# Designing a minibinder against PhnN

The target is ribose 1,5-bisphosphate phosphokinase PhnN.

Target sequence: MTGRLIYLMGPSGSGKDSLLQAAREPLALRGCRIVRRVITRSAEAVGEDAQAVTPAQFDTLERASAFAMSWRANGLCYGIPVQIDEWLAQGYDVLVNGSRGYLAQARRRYPDLLAVLLGVQPEVLRQRLLARGRESPEEIEARLARNAEFAAGLEGPLFQLDNSGELDDTVRALLAWLGGDRACA

Starting binder sequence: MSEEEKELIKELAKLVEERKKERAKEGRIITKAREEFAVKILAALAKDGLDMSVEEAFDILYN

The predicted pose of the binder on its target:
């Protein structure tokens, strides 16, 4: 029986990186692997601890079919190694840190993928950003507006995962949702 | 396949095998299929005039 592909999306400030860090071991214990992305050299690649490559290396890797999925955003290139197909065939679930803009293409290759949208309630996010004091009120409202628009235009089945509370609760909710789906199959 | 390409692939296969053995000593097992894929990727990079170590290729493909 093949594993499931979990396609995780979330706007800036949703806590996606923290969730992936906290969930890695619990997911691994349940047979779910988080794939490490290949990203062109950037602050984002360093911050995510991605496999950093030059744009030229990325292009050659892409032409040589090293990626199951690849896209461009924010002036960078992102690749998901084809190893996920081996993991899925072996029965592992696979979690991908994906892009909203690529979801339609991802669904063509993986029709049964499970789309997950990580979010934070606007009031909670505002208070978190105010408490950190790193952004002006105008920057905070702009981020809230962008986050509110993130879900717009997403079509098809979507699990909305709330990250407004404690991180451990979000991890448990993700695990419960994955366990319930596998139990029902 | 040209003779130059055959020699390149043969040399890359030797380097990849050496690194596979080093990883095995560290408890990191690389399958035959992954070994062959790494050689193909490294050969493609070399043909484009690009450098990438075997270790870097393994980290990209299998980490």
């Amino acid at each position: 029986m093949t594993g499931r592909l979990i396609y995780l999306m979330g706007p800036s400030g949703s806590g996606k990186d923290s969730l992936l860090q906290a969930a890695r071991e619990p997911l691994a214990l349940r047979g779910c692997r988080i794939v490490r992305r290949v990203i062109t050299r950037s602050a984002e690649a360093v911050g995510e601890d991605a496999q950093a490559v030059t744009p030229a290396q990325f292009d050659t890797l892409e032409r040589a079919s090293a990626f199951a999925m690849s896209w461009r955003a924010n002036g960078l290139c992102y690749g998901i190694p084809v190893q996920i197909d081996e993991w899925l065939a072996q029965g592992y679930d696979v979690l991908v840190n994906g892009s909203r803009g690529y979801l339609a293409q991802a669904r063509r290759r993986y029709p049964d993928l499970l789309a997950v949208l990580l979010g934070v309630q606007p009031e909670v996010l505002r208070q978190r950003l105010l408490a950190r004091g790193r952004e002006s009120p105008e920057e905070i409202e702009a981020r809230l507006a962008r986050n509110a628009e993130f879900a717009a235009g997403l079509e098809g089945p979507l699990f909305q995962l709330d990250n407004s509370g404690e991180l451990d609760d979000t991890v448990r909710a993700l695990l419960a949702w994955l366990g319930g789906d596998r139990a029902c199959a | 396949m040209s003779e130059e390409e055959k020699e390149l692939i043969k040399e890359l296969a030797k380097l990849v095998e050496e690194r596979k053995k080093e990883r095995a000593k560290e408890g990191r097992i690389i399958t035959k299929a992954r070994e062959e894929f790494a050689v193909k990727i490294l050969a493609a990079l070399a043909k484009d005039g690009l450098d990438m170590s075997v270790e870097e290729a393994f980290d990209i493909l299998y980490n």

All structures and binding outcomes here are computed predictions, untested by experiment.

## The loop after helix 2

Which direction does predicted binding move with L50T? Sharply downward from the starting design. The binder's L50 rests against the target's A56, whereas threonine lies against Q57, and the binder's L45 trades Q57 for the target's L61. Perhaps a polar, β-branched residue suits this loop poorly.

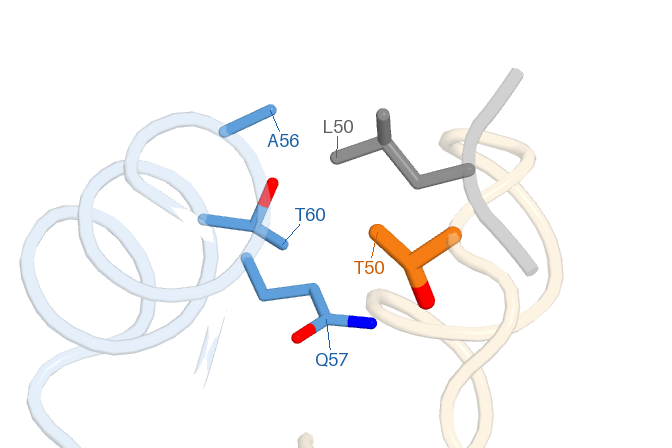
L50T near the target's A56, Q57 and T60, with the old side chain gray, the new one orange and target residues blue. In every panel, a dashed line is a polar contact in that particular model; the text counts only contacts that most of the models share.

## Helix 3 and the binder's tail

Can you tell whether the I60Q candidate loses or gains predicted affinity? It loses a great deal. The binder's I60 nestles against the target's V38 and Q51. With a polar amide replacing that hydrocarbon, no reliable bound arrangement emerges.

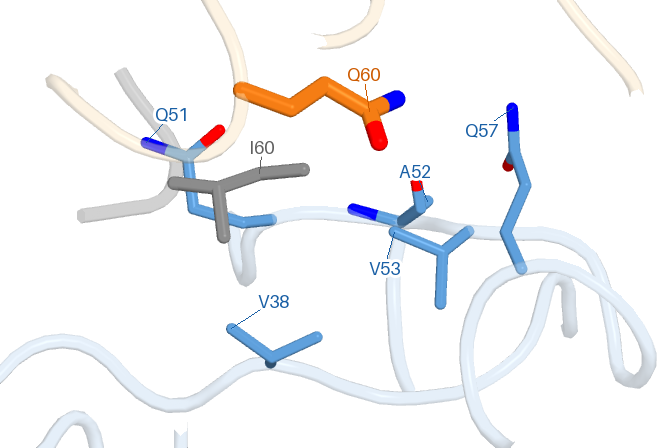
I60Q laid onto the earlier pose, near the target's V38, Q51 and V53.

Is modelled binding worse or better with I60H? Much worse. Again the binder cannot be placed with confidence. Histidine's flat, polar ring is probably a poor substitute for isoleucine against the target's V38.

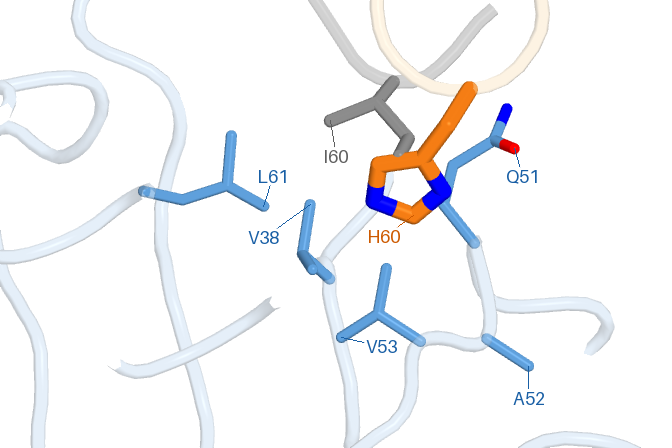
I60H laid onto the earlier pose, near the target's V38, Q51 and V53.

In what direction, if any, would I60Y move predicted binding? Far downward. Tyrosine offers plenty of nonpolar surface, yet its pose is also uncertain. Together, these substitutions suggest that the spot by the target's V38 needs a compact aliphatic side chain.

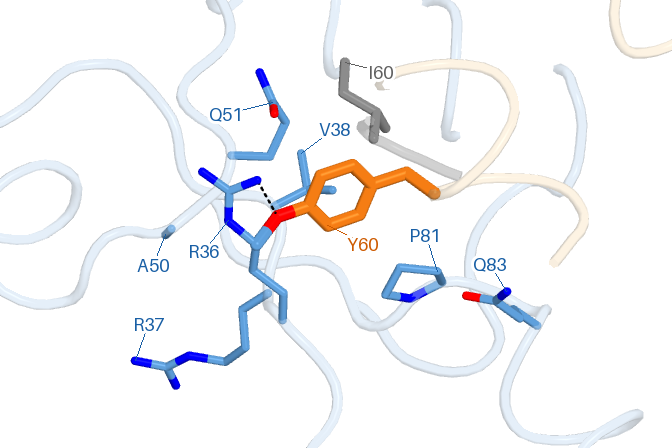
I60Y near the target's R36, V38, Q51 and P81.

Which way does computed binding go with N63Q? Upward. The binder's terminal asparagine only grazes the target's R36. Glutamine hydrogen-bonds to the backbone of R36, lies against R36 and W87, and uses its own backbone to hydrogen-bond to Q83. The extra methylene apparently brings the amide within reach of a partner. The binder's L61 also settles against the target's A66, and this candidate becomes the running best.

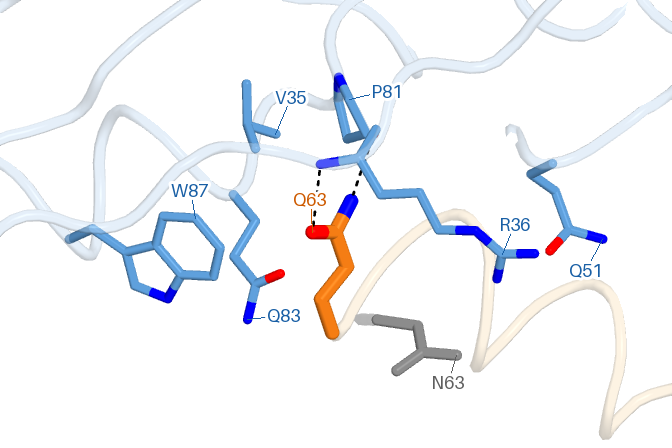
N63Q near the target's R36, Q83 and W87.

## Helix 2 and the adjoining loop

Does F37A lose or gain predicted affinity relative to the running best? It loses affinity. The binder's phenylalanine covers the target's A66 and V82, while alanine makes no lasting contact. The binder's I41 also slips off A64 and A66, so the ring probably supports its neighbor's packing too.

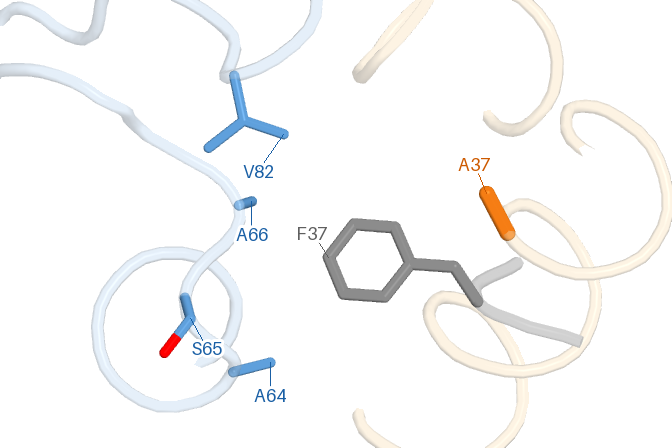
F37A near the target's A64, A66 and V82.

Is binding expected to be worse or better with M52V? Neither; it is about the same. Both side chains lie against the target's Q57. The binder's D51 loses its backbone hydrogen bond to Q57 while its D59 gains one to the target's R36, and such exchanges may cancel out. The running best keeps M52.

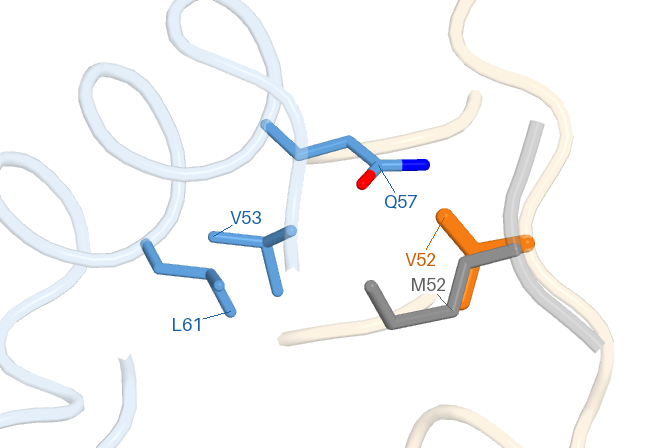
M52V near the target's V53, Q57 and L61.

Where, if anywhere, would I41A move modelled binding? Steeply downward. The binder's isoleucine fits against the target's A64 and A66, but alanine merely brushes the target's L61. Those target alanines have little reach, so the binder probably has to supply the bulk that fills this space.

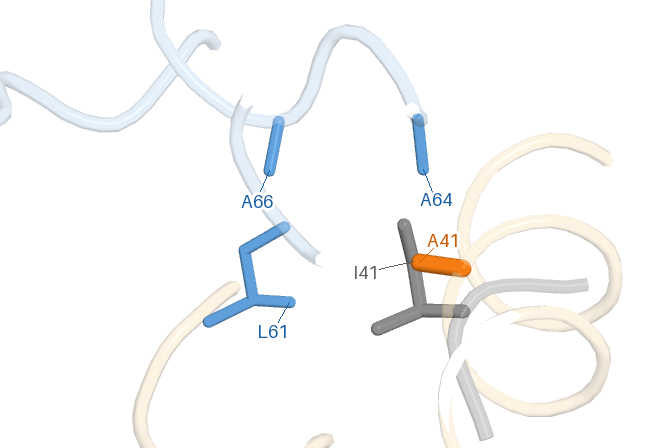
I41A near the target's L61, A64 and A66.

Which direction does predicted binding take with L50A? It stays essentially flat, and L50 is retained. Alanine still meets the target's A56 and also touches Q57. Leucine's size therefore seems dispensable, which points to polarity or branching as the trouble with threonine.

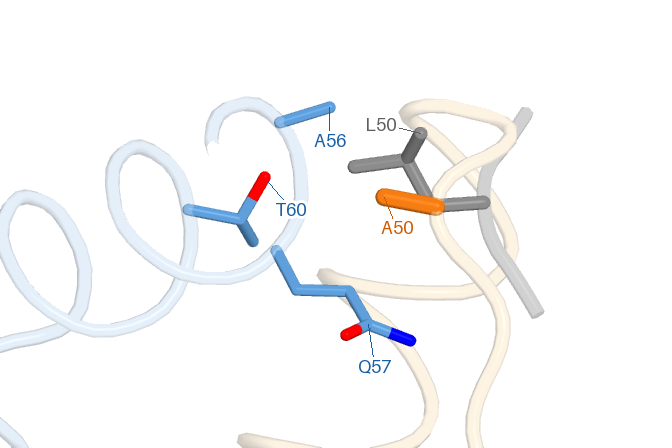
L50A near the target's A56, Q57 and T60.

Would you expect the A44P candidate to lose or gain affinity? It is predicted to lose heavily. The binder's A44 only skims the target's T60 and A64, yet proline leaves no dependable pose. Lacking a backbone NH, proline probably distorts helix 2, which carries F37, I41, L45 and D48.

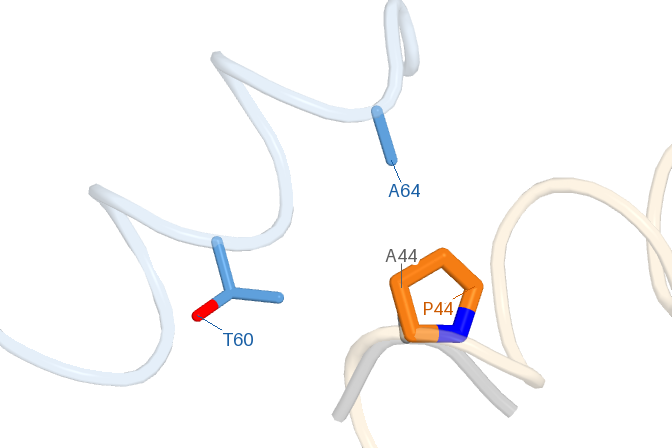
A44P laid onto the earlier pose, near the target's T60 and A64.

## The polar rim and the nearby packing

Is computed binding worse or better with E56A? Neither, to any real degree. The binder's E56, in helix 3, hardly reaches the target's Q51, and alanine has no persistent contact. The charge seems to contribute little, and the running best stays as it is.

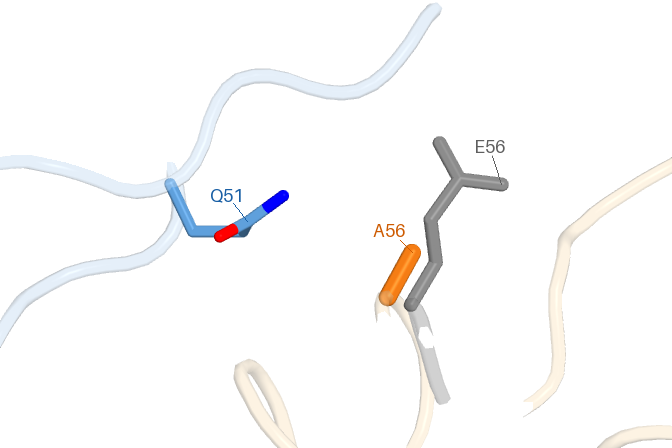
E56A near the target's Q51.

In what direction, if any, would D48Y shift predicted binding? A long way down. The binder's D48, in helix 2, hydrogen-bonds to the target's T60 and forms a salt bridge with R63. Bulky, neutral tyrosine cannot reproduce that charge pairing, and the candidate finds no convincing position on the target.

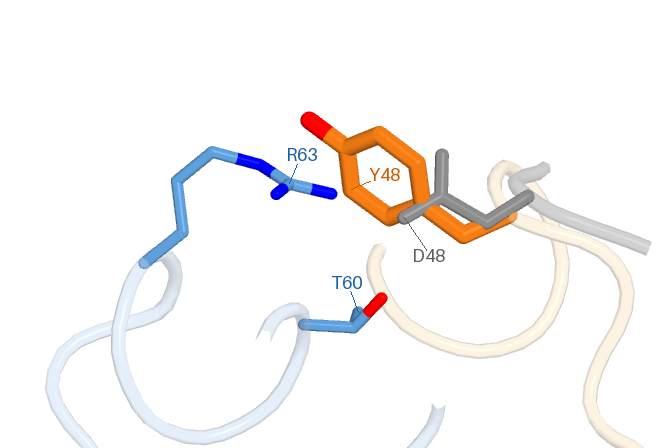
D48Y laid onto the earlier pose, near the target's T60 and R63.

Which way does modelled binding move with L61A? Sharply downward. The binder's L61, in helix 3, presses on the target's A66, while alanine only grazes Q83. The binder's I41 also leaves A64 and A66, and its I60 leaves V38. Leucine seems to brace a hydrophobic cluster spanning helices 2 and 3.

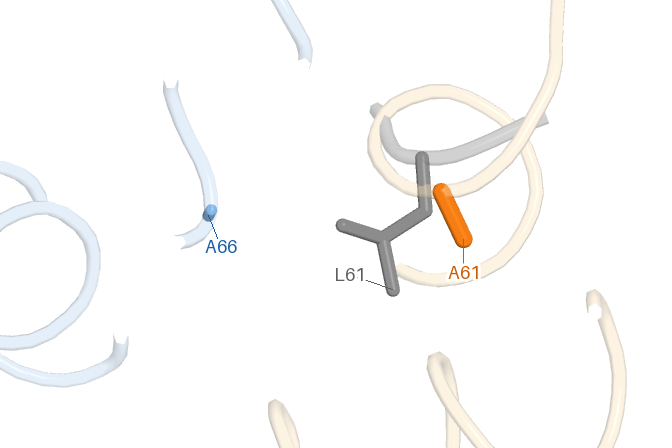
L61A near the target's A66.

Can you say whether R34Q loses or gains predicted affinity against the running best? It gains affinity. The binder's R34, in helix 2, forms a salt bridge with the target's E86. Glutamine instead hydrogen-bonds to E86 and lies against it, while the binder's Y62 comes to rest on the target's Q83. Exposed salt bridges are often worth little, and the shorter side chain may allow a closer fit. This candidate, N63Q + R34Q, becomes the running best.

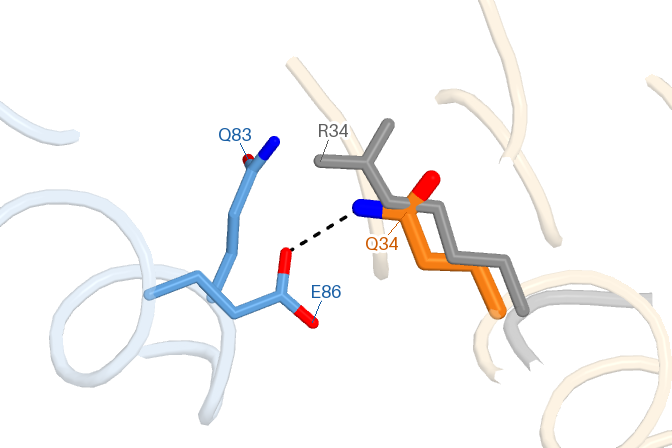
R34Q near the target's Q83 and E86.

Is predicted binding worse or better with Y62M? Far worse. In the binder's tail, tyrosine lies against the target's Q83, which methionine scarcely reaches, and the binder's I41 loses the target's A66. A broad, rigid ring may hold this edge better than a flexible chain.

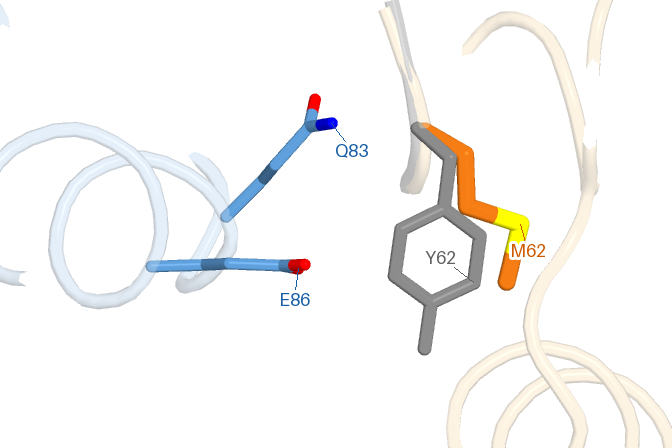
Y62M near the target's Q83 and E86.

Where would D48Y move computed binding now that the binder carries Q34? Far downward again. This time tyrosine lies against the target's R63 and A64, but the hydrogen bond to T60 and the salt bridge are gone. The binder's F37 loses the target's A66, and its I41 loses A64 and A66, suggesting that the ring disturbs the packing along helix 2.

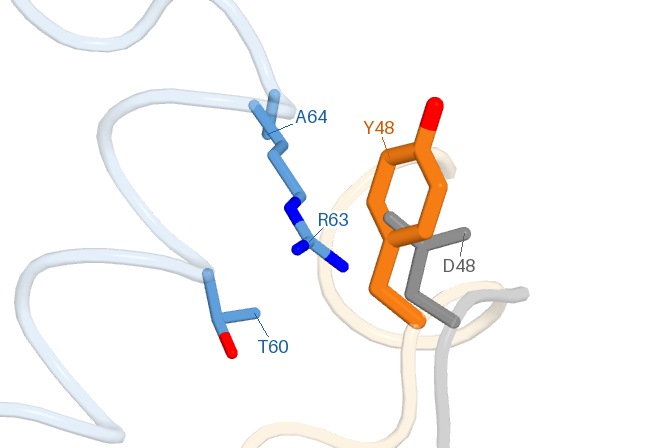
D48Y near the target's T60, R63 and A64, with the old binder laid onto the new pose.

Which direction does predicted binding move with E56D? Nowhere much. The shorter acid gives up glutamate's faint touch on the target's Q51. As with alanine, that seems to cost little, and the substitution is not kept.

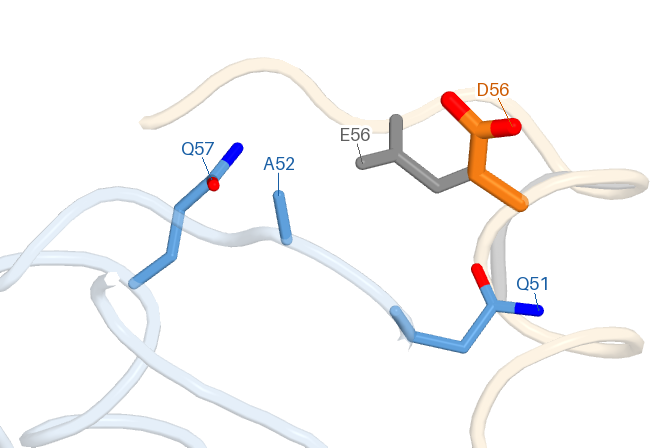
E56D near the target's Q51, A52 and Q57.

## The interface as a whole

The best design overall is N63Q + R34Q. It is predicted to bind far better than the starting design, and its interface is modelled with confidence.

Final binder sequence: MSEEEKELIKELAKLVEERKKERAKEGRIITKAQEEFAVKILAALAKDGLDMSVEEAFDILYQ

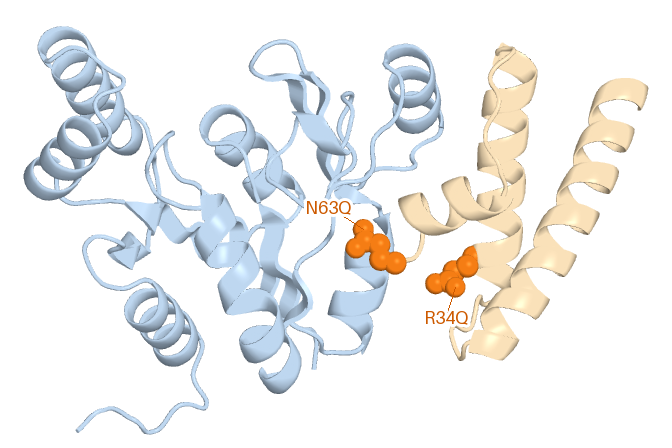
The final complex, with the target pale blue, the binder pale orange and the substituted side chains as orange spheres.

The predictions favor a well-filled hydrophobic center. The binder's F37, I41 and L61 converge on the target's A66, with F37 extending to V82 and I41 to A64, and each needs more bulk than alanine offers. Against the target's V38, Q51 and V53, binder position 60 prefers isoleucine to glutamine, histidine or tyrosine.

Around that center, the predictions favor well-placed polar groups on the binder: aspartate at 48 for the target's T60 and R63, glutamine at 34 for E86, and glutamine at 63 for R36, Q83 and W87. Tyrosine at 62 is preferred to methionine against Q83. The binder's L45 and D51 also meet the target's Q57, but were never varied.

Binder positions 50, 52 and 56 appear more forgiving, accepting alanine, valine, and alanine or aspartate, respectively. The predictions argue against threonine at 50, proline at 44 within helix 2, tyrosine in place of the acid at 48, and any hollowing out of the hydrophobic center.